# Questions about an antibody Fv and a clostridial transposase

The target is an IS605 OrfB family transposase from Clostridia, possibly a single domain of it: MQTVTLRVKLLKPNKGKLEKMSRMLESYRQACAWFLEQAEILNTTSRTRLNRETYQRARDLFDLNRGTLQCAMLKVLSAKRSSLSQSAGAKRPAHLSLRKQFR

The starting binder is an antibody Fv: VH: QVQLQQSGPELVRPGASVKISCKASGYTSSQDLENWVKQRPGQGLEWIGWILTKYGITKYNEKFKGKATLTVDKSSSTAFMQLSSLTSEDSAVYFCATTGDDGYDYWGQGTTVTVSS VL: DIVMTQAAFSNPVTLGTSASISCRSSKSLVGSNGRTYLYWYLQRPGQSPQLLIYRVSNRFSGVPDRFSGSGSGTDFALRISRVEAEDVGVYYCGQDRGLRLTFGTGTKLELK

The predicted pose of the binder on its target:
């Protein structure tokens, strides 16, 4: 599971703020899993192509701001590129490792 | 092909809740949206909301927030809509319908909910 | 908040002649990918809606070729050549741009 680094002030959050943060983190995790699935379907590591084909739908599906969605997309692409490079000498397919990483 | 089978008609009292189901068979896509649509007698179609079945993510028409709650049981490919605090305005036929990225659209047979005192 | 406008009734038609049903949207239905998210449905008496046309002009599987869709931007039409008795019902245009569905109020097709 990939964790988004958040630059937030958490000095004394009330229950409402904690609830919103939890929903945002879960939505971010879901967006990462979704972008990975899209990248697998399109068979691409190209930011330009993945963005063109999927970004508007991601905006429609996930209650996340534009910057957070772009972070999710880039995180997935970086992990996919790295995983493909490593799997060249490994027995395990790259897509199975990536699914575990973004669970 | 995808087929959607909805639960049977419901006769309920005002103030109660009802939960209706929509079971998909022949399912082929993990990203299908399961939509719910209301149709009062002699009237048009009104979108309630959808659920993205693989992820459980929902979106609602503002009119139905607090009235409708959408859920899914992934193991049985069954979507549910719960309607709460029923009034006579909730008497309608409720349809489930799938939508996907490729523009395909399949509809259940409809579930009649009748709210009477 | 995209409003879809249809007339409530078409002019009654004679079997075997053509009919045309219009639909207008309050905003463009063209998405960022260039696709136009306009759909046509038929609801026969006592039945569920069924998809006829997706993305303006594409016939759904099993839909006869006498149904055709056209239009762009905000103005759309469904044409039915050689109307048959089974075509009687209410025709809805619908849109799902932004994954928020809205439907027209329906146009009833009647036979003379």
């Amino acid at each position: 599971m990939q964790t988004v680094t958040l630059r937030v002030k958490l000095l004394k959050p009330n229950k409402g703020k904690l609830e919103k943060m939890s929903r945002m983190l879960e939505s971010y995790r879901q967006a990462c899993a979704w972008f990975l699935e899209q990248a697998e379907i399109l068979n691409t590591t190209s930011r330009t192509r993945l963005n063109r084909e999927t970004y508007q739908r991601a905006r429609d599906l996930f209650d996340l701001n534009r910057g957070t969605l772009q972070c999710a997309m880039l995180k997935v692409l970086s992990a996919k590129r790295s995983s493909l490079s490593q799997s060249a000498g490994a027995k395990r397919p790259a897509h199975l490792s990536l699914r575990k990483q973004f669970r | 092909q995808v087929q959607l089978q909805q639960s049977g008609p419901e006769l309920v009292r005002p103030g109660a809740s009802v939960k209706i189901s929509c079971k998909a068979s022949g399912y082929t896509s993990s990203q299908d949206l399961e939509n719910w649509v209301k149709q009062r007698p002699g009237q048009g179609l009104e979108w309630i909301g959808w659920i993205l079945t693989k992820y459980g993510i929902t979106k609602y028409n503002e009119k139905f927030k607090g009235k409708a709650t959408l859920t899914v049981d992934k193991s049985s490919s069954t979507a549910f809509m719960q309607l709460s605090s029923l009034t006579s305005e909730d008497s309608a036929v409720y349809f489930c319908a799938t939508t996907g990225d490729d523009g395909y659209d399949y509809w259940g047979q409809g579930t009649t909910v009748t709210v009477s005192s | 908040d995209i409003v879809m406008t249809q007339a409530a009734f078409s002019n009654p038609v004679t079997l075997g002649t053509s009919a045309s049903i219009s639909c207008r949207s309050s905003k463009s239905l063209v998405g960022s990918n260039g696709r136009t998210y306009l759909y046509w449905y038929l609801q026969r008496p006592g039945q569920s809606p069924q998809l006829l046309i997706y993305r303006v002009s594409n016939r759904f599987s099993g839909v006869p070729d006498r149904f055709s869709g056209s239009g762009s931007g905000t103005d759309f039409a469904l044409r039915i050549s050689r109307v048959e008795a089974e075509d009687v019902g209410v025709y809805y245009c619908g849109q799902d741009r932004g994954l928020r569905l809205t439907f027209g109020t329906g146009t009833k097709l009647e036979l003379k």

The site is a mostly helical patch that mixes hydrophobic residues (target W34, L61 and F62) with charged ones (target E37, R57 and D60). Residues are numbered sequentially along each chain, without an antibody numbering scheme. All structures and binding outcomes here are computed, and none has been measured. Each round mutates the working design, meaning the best so far, and is compared with it.

## The CDR3 loops and their neighbours

Q: In round 1, does light-chain G98N send predicted binding up, down or nowhere?

A: Nowhere, so the working design stands. The CDR3 glycine only grazes target D60, and asparagine does the same, finding no firm partner for its amide.

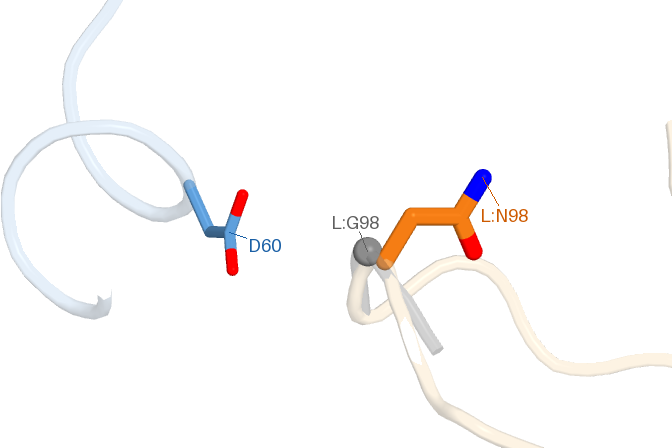
Light-chain G98N beside target D60, with the old binder laid onto the new pose; in close-ups the old side chain is gray, the new one orange and target residues blue. In every panel, a dashed line is a polar contact in that particular model; a bond that most other predictions lack is treated as absent in the text.

Q: Is heavy-chain G100S, in round 2, worth pursuing?

A: Not for binding, which is predicted to stay about level. Neither glycine nor serine at this CDR3 position touches the target steadily, so glycine stays.

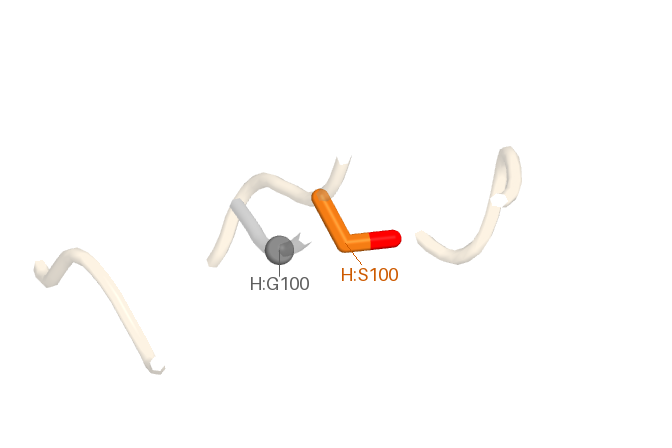
Heavy-chain G100S, with no target residue close enough to be drawn.

Q: Round 3 combines heavy-chain L52F and D101W with light-chain R97L. Keep them or drop them?

A: Keep them: predicted binding improves, and this becomes the working design. In heavy-chain CDR2, F52 retains leucine's contact with target L61 and also reaches target W34. In heavy-chain CDR3, W101 trades aspartate's salt bridge to target R57 for packing against target W34, E53, T54 and R57. Light-chain L97, in CDR3, brushes target Q56, where arginine had no steady contact.

Elsewhere, light-chain S32 gains a backbone hydrogen bond to target Q56, light-chain R35 a salt bridge to target E53, and light-chain L99 packing against target R57. Heavy-chain Y55 loses its hydrogen bonds to target Q30 and E37, and heavy-chain I57 leaves target Q30. Broader aromatic packing plausibly outweighs these losses, though no single mutation can take the credit.

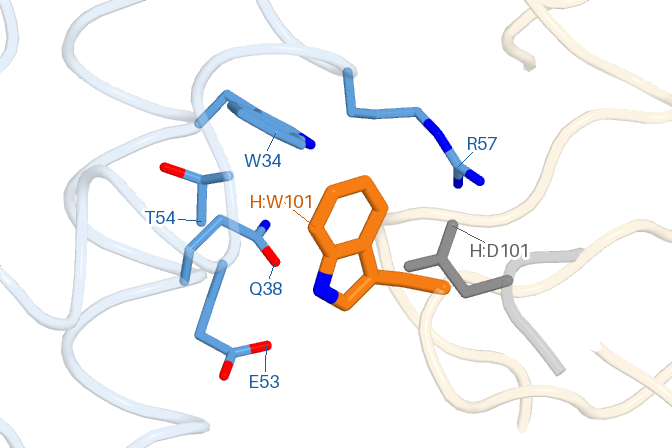
Heavy-chain D101W with target W34, Q38, E53, T54 and R57.

## Heavy-chain CDR2 and nearby loops

Q: Do round 4's heavy-chain Y55V, I57V and G100D make a better binder than the working design?

A: No, a far poorer one by prediction, and they are dropped. In the working design, heavy-chain Y55 lies against target Q30 and W34, heavy-chain I57 against target F62, and heavy-chain G100 just reaches target R57. The variant cannot be placed with confidence. Shrinking both CDR2 side chains may remove needed packing, but the new aspartate could also be responsible.

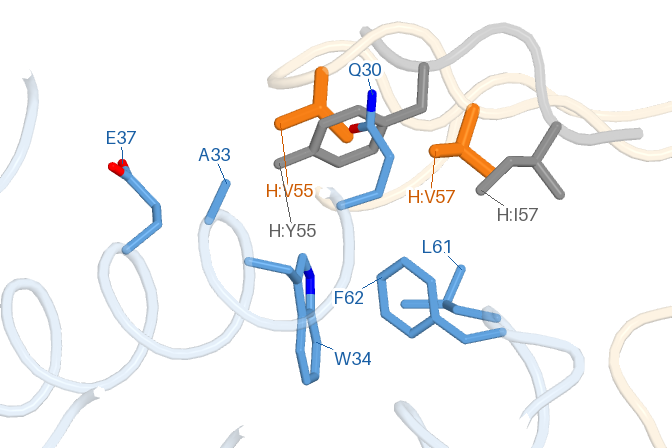
Heavy-chain Y55V and I57V with target Q30, A33, W34, E37, L61 and F62.

Q: In round 5, do heavy-chain Y55D and I57V, with light-chain Y37W, hurt binding?

A: Yes, predicted binding falls steeply, and they are discarded. No reliable pose emerges. Aspartate replaces the ring that covered target Q30 and W34, valine shortens the residue facing target F62, and tryptophan enlarges a light-chain CDR1 residue resting on target Q56. Like round 4, this hints that heavy-chain 55 and 57 need their bulk, without isolating either.

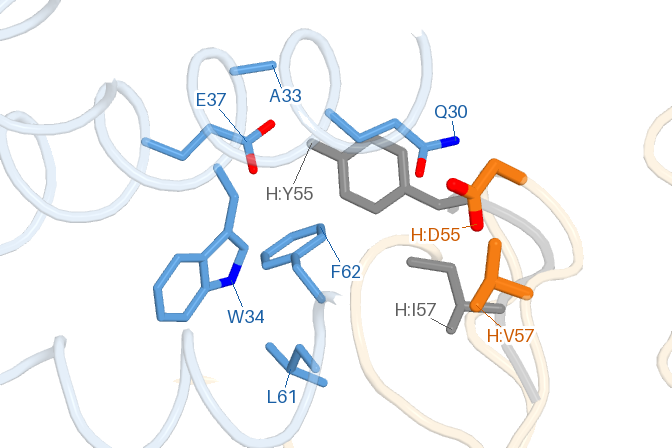
Heavy-chain Y55D and I57V, laid onto the earlier design's pose, with target Q30, A33, W34, E37, L61 and F62.

## The CDR1 loops

Q: Round 6 pairs heavy-chain S29F with light-chain S32P. Is predicted binding up, down or flat?

A: Far down, so both serines stay. Heavy-chain S29 has no steady target contact, whereas light-chain S32 hydrogen-bonds to target Q56, including a backbone bond. The variant's pose is uncertain. Proline lacks both a hydroxyl and a backbone NH, making it the likelier cause, though phenylalanine is not cleared.

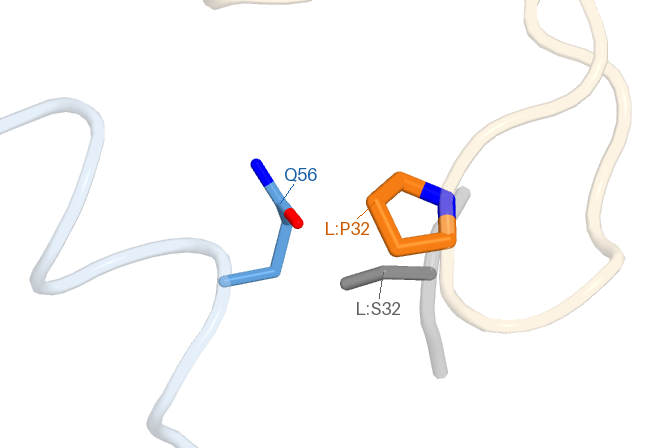
Light-chain S32P with target Q56.

Q: Are heavy-chain E34I and light-chain N33D, in round 7, worth pursuing?

A: Yes, the variant is predicted to bind better and becomes the working design. Heavy-chain 34 has no steady target contact either way, and light-chain 33 only skims target R52 and Q56 before and after. Heavy-chain Y55 gains packing against target F62, while heavy-chain W101 loses target T54. These contacts do not clearly explain the gain. Aspartate may suit the nearby positive charge of target R52, or isoleucine may steady the antibody itself.

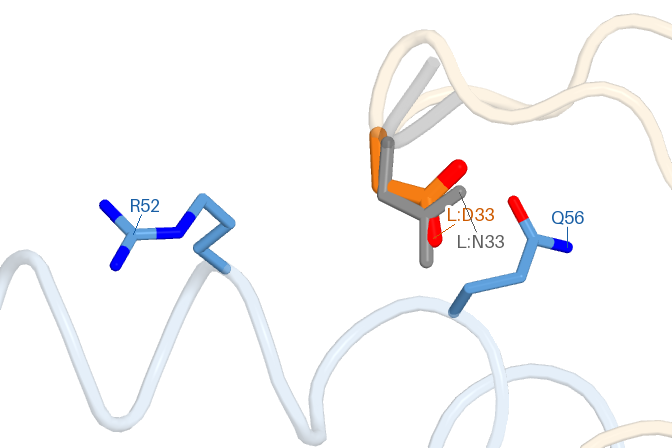
Light-chain N33D with target R52 and Q56.

Q: Would you keep or drop light-chain G31S from round 8?

A: Drop it, as predicted binding suffers. Serine, like glycine, makes only glancing contact with target Q56, but the pose shifts. Light-chain S32 loses its backbone hydrogen bond to that glutamine, and light-chain Y37 no longer packs against it. The loop may need glycine's small size or backbone freedom to position these neighbours.

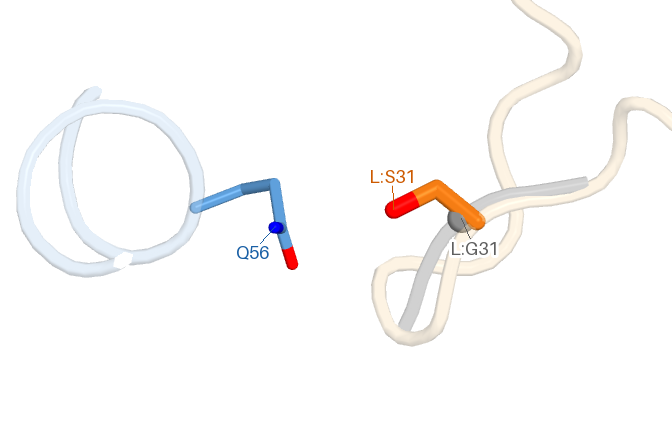
Light-chain G31S with target Q56, the old binder laid onto the new pose.

## Around target E53, D60 and L61

Q: Does light-chain L99W, in round 9, give a better binder than the working design?

A: No, the prediction is much worse, and leucine stays. This CDR3 leucine nestles against target D60 and L61, and with tryptophan no dependable pose is found. Both residues are hydrophobic, so the large, rigid ring probably does not fit.

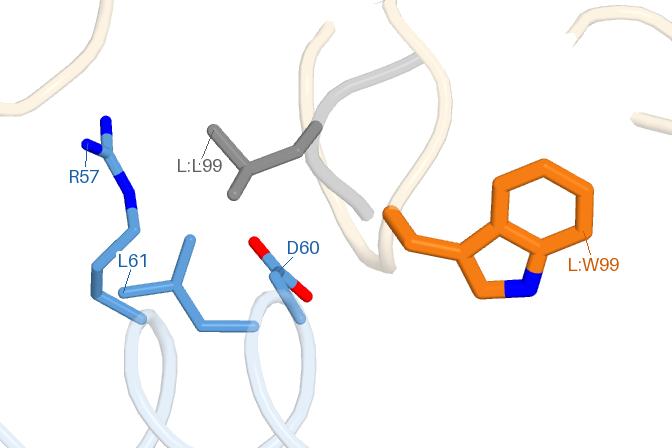
Light-chain L99W with target R57, D60 and L61.

Q: Does light-chain R35F, in round 10, hurt binding?

A: Yes, predicted binding weakens, so arginine stays. This CDR1 arginine forms a salt bridge with target E53, whereas phenylalanine makes no steady contact. Light-chain D33 picks up packing against target Q56, but that apparently cannot replace a positive charge facing the glutamate.

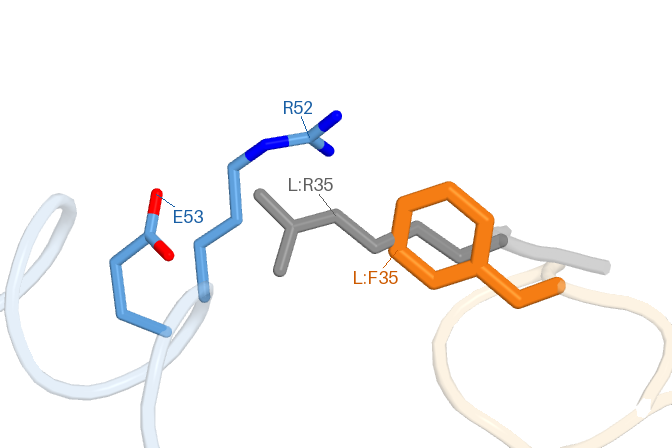
Light-chain R35F with target R52 and E53.

Q: Which way do heavy-chain D102P and light-chain L99T move predicted binding in round 11?

A: Sharply down, and neither is kept. Heavy-chain 102, in CDR3, loses its faint contact with target R57. Light-chain T99 packs against target R57 and D60 and hydrogen-bonds to D60, but gives up leucine's contact with target L61. Heavy-chain W101 gains packing against target W34, while heavy-chain Y55 leaves target F62.

New hydrogen bonds do not guarantee a better design. Lost hydrophobic packing may cost more than they return, or proline may distort its loop.

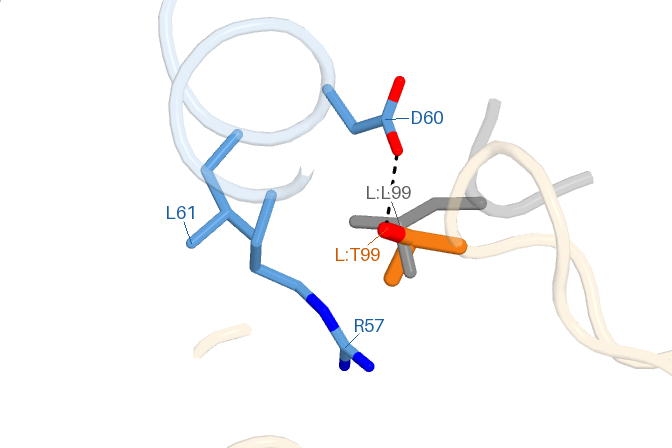
Light-chain L99T with target R57, D60 and L61.

Q: Is heavy-chain L33E, in round 12, worth pursuing?

A: No, it is predicted to bind far worse. This CDR1 leucine only lightly touches target L61, yet glutamate leaves the complex without a credible pose. A charge beside this hydrophobic patch is probably costly to bury, and the leucine may also support neighbouring loops.

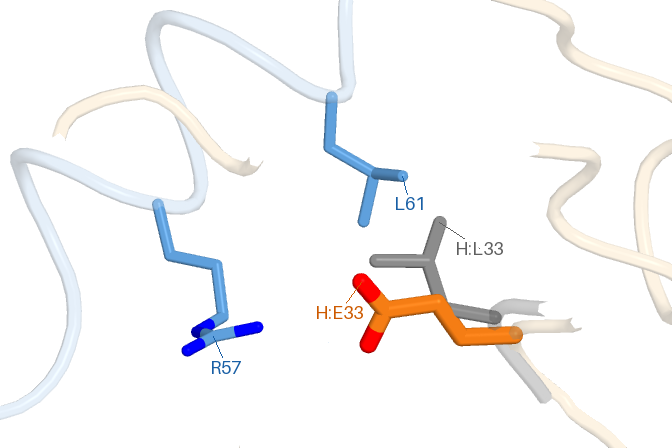
Heavy-chain L33E with target R57 and L61.

## Heavy-chain CDR2 and the light-chain loops

Q: Round 13 tries heavy-chain I57R. Keep it or drop it?

A: Keep it: predicted binding improves, giving a new working design. Isoleucine simply packed against target F62. Arginine preserves that contact and adds hydrogen bonds to target S27 and Q30 and to the backbone of target L61. It seems to suit a spot where hydrophobic surface meets polar groups, since its long stem can pack while its tip donates hydrogen bonds.

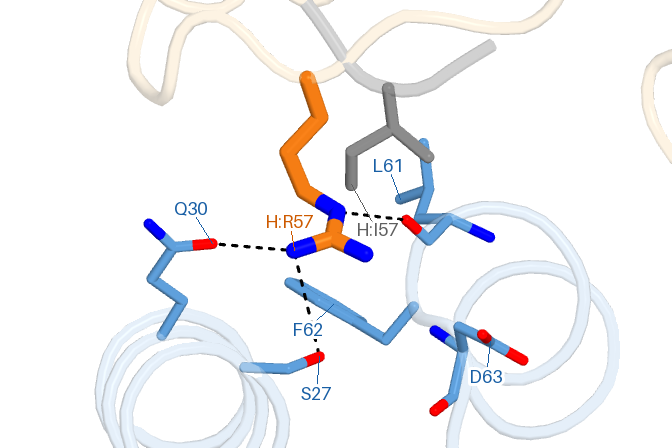
Heavy-chain I57R with target S27, Q30, L61, F62 and D63.

Q: Round 14 returns to light-chain G98N. Is this a better binder than the working design?

A: Yes, it is predicted to be better and is carried forward. Glycine grazes target Q56 and D60, and asparagine adds only a light touch on target R59. The clearer gains lie elsewhere: heavy-chain R57 forms a salt bridge with target D63, and light-chain L97 a backbone hydrogen bond to target Q56. The same mutation was neutral in round 1, so its value appears to depend on the intervening changes, perhaps through a small adjustment of loop or pose.

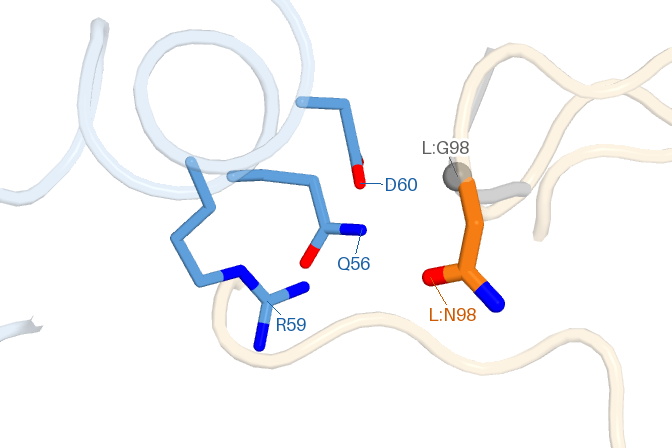
Light-chain G98N with target Q56, R59 and D60.

Q: Does heavy-chain K59R, in round 15, hurt binding?

A: No, predicted binding is essentially unchanged, and lysine stays. In CDR2, lysine just reaches target D60 and D63, while arginine hydrogen-bonds to the D60 backbone and forms a salt bridge with D63. The extra bonds bring no clear benefit, possibly because heavy-chain R57 already pairs with target D63.

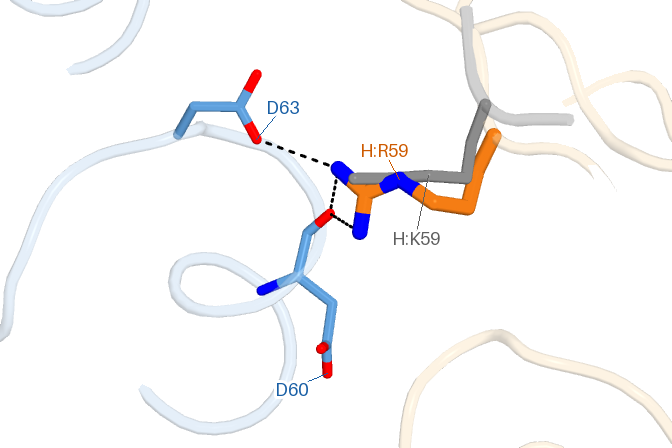
Heavy-chain K59R with target D60 and D63.

Q: With light-chain R35K in round 16, is predicted binding up, down or flat?

A: Flat, so the working design keeps arginine. The salt bridge to target E53 fades to a marginal contact with lysine. Since phenylalanine fared worse here, a positive charge nearby seems to matter more than the exact pairing.

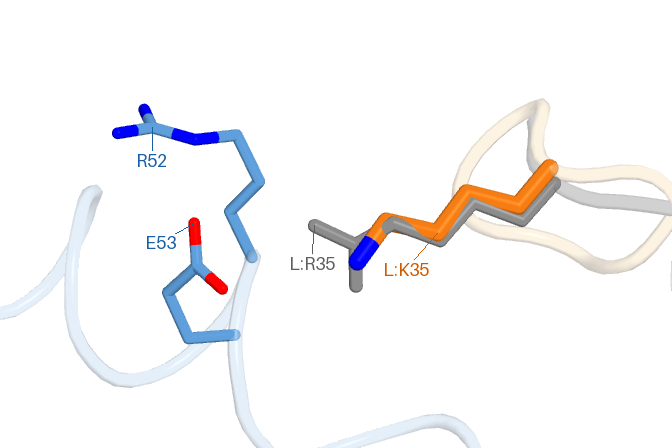
Light-chain R35K with target R52 and E53.

Q: Are heavy-chain R57T and light-chain G31T, in round 17, worth pursuing?

A: No, predicted binding is far weaker, and both are dropped. The variant has no trustworthy pose. Threonine is too short and lacks the charge to reproduce heavy-chain R57's bonds to target S27, Q30, D63 and the L61 and F62 backbone. Light-chain G31, beside target Q56, already tolerated serine poorly. Either mutation could account for the loss.

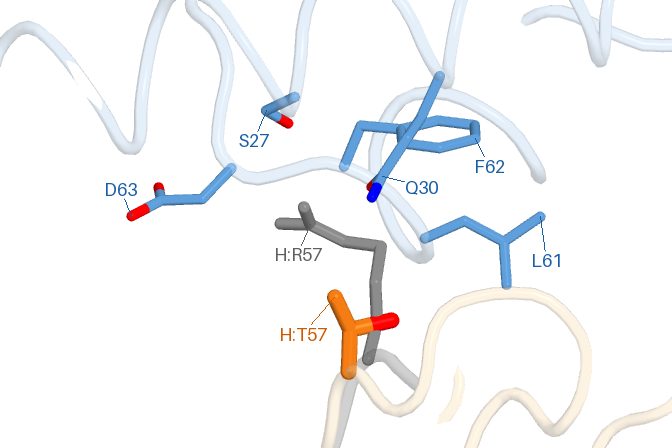
Heavy-chain R57T with target S27, Q30, L61, F62 and D63.

## The whole interface

The best design is the one from round 14: VH: QVQLQQSGPELVRPGASVKISCKASGYTSSQDLINWVKQRPGQGLEWIGWIFTKYGRTKYNEKFKGKATLTVDKSSSTAFMQLSSLTSEDSAVYFCATTGWDGYDYWGQGTTVTVSS VL: DIVMTQAAFSNPVTLGTSASISCRSSKSLVGSDGRTYLYWYLQRPGQSPQLLIYRVSNRFSGVPDRFSGSGSGTDFALRISRVEAEDVGVYYCGQDLNLRLTFGTGTKLELK

It carries heavy-chain E34I, L52F, I57R and D101W, and light-chain N33D, R97L and G98N. It is predicted to bind far better than the starting design, with moderate confidence in the modelled interface.

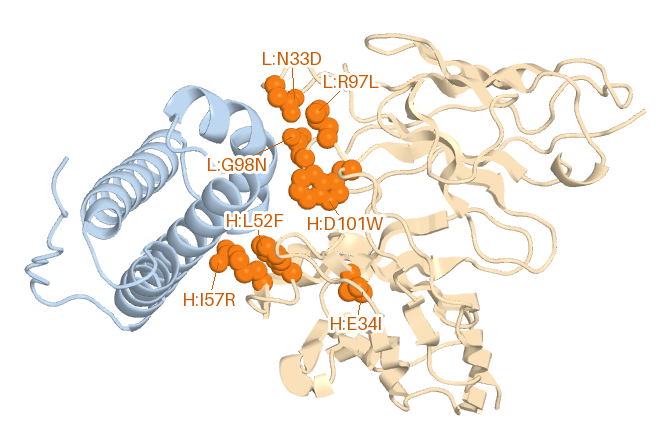
The final complex, with the target pale blue, the binder pale orange and side chains that differ from the start as orange spheres.

Q: What does this target want from a binder?

A: The predictions favor hydrophobic and aromatic cover over target W34, L61 and F62, supplied by heavy-chain L33, W50, F52 and Y55 and light-chain L99. Target R57 is met by packing from heavy-chain W101 and light-chain Y37 and L99, and by a salt bridge from light-chain D96.

Around that core, they favor positive side chains facing the target's acids: heavy-chain K54 at E37, heavy-chain R57 at D63, and arginine or lysine at light-chain 35 near E53. Target Q56 is held by hydrogen bonds from light-chain S32 and L97, apparently helped by glycine at light-chain 31 and, in this setting, asparagine at light-chain 98.

They argue against glutamate at heavy-chain 33, tryptophan at light-chain 99, phenylalanine at light-chain 35 and serine at light-chain 31. With less certainty, because these were tried only in combinations, they also disfavor smaller residues at heavy-chain 55 and 57, threonine at light-chain 99, and proline at light-chain 32 or heavy-chain 102.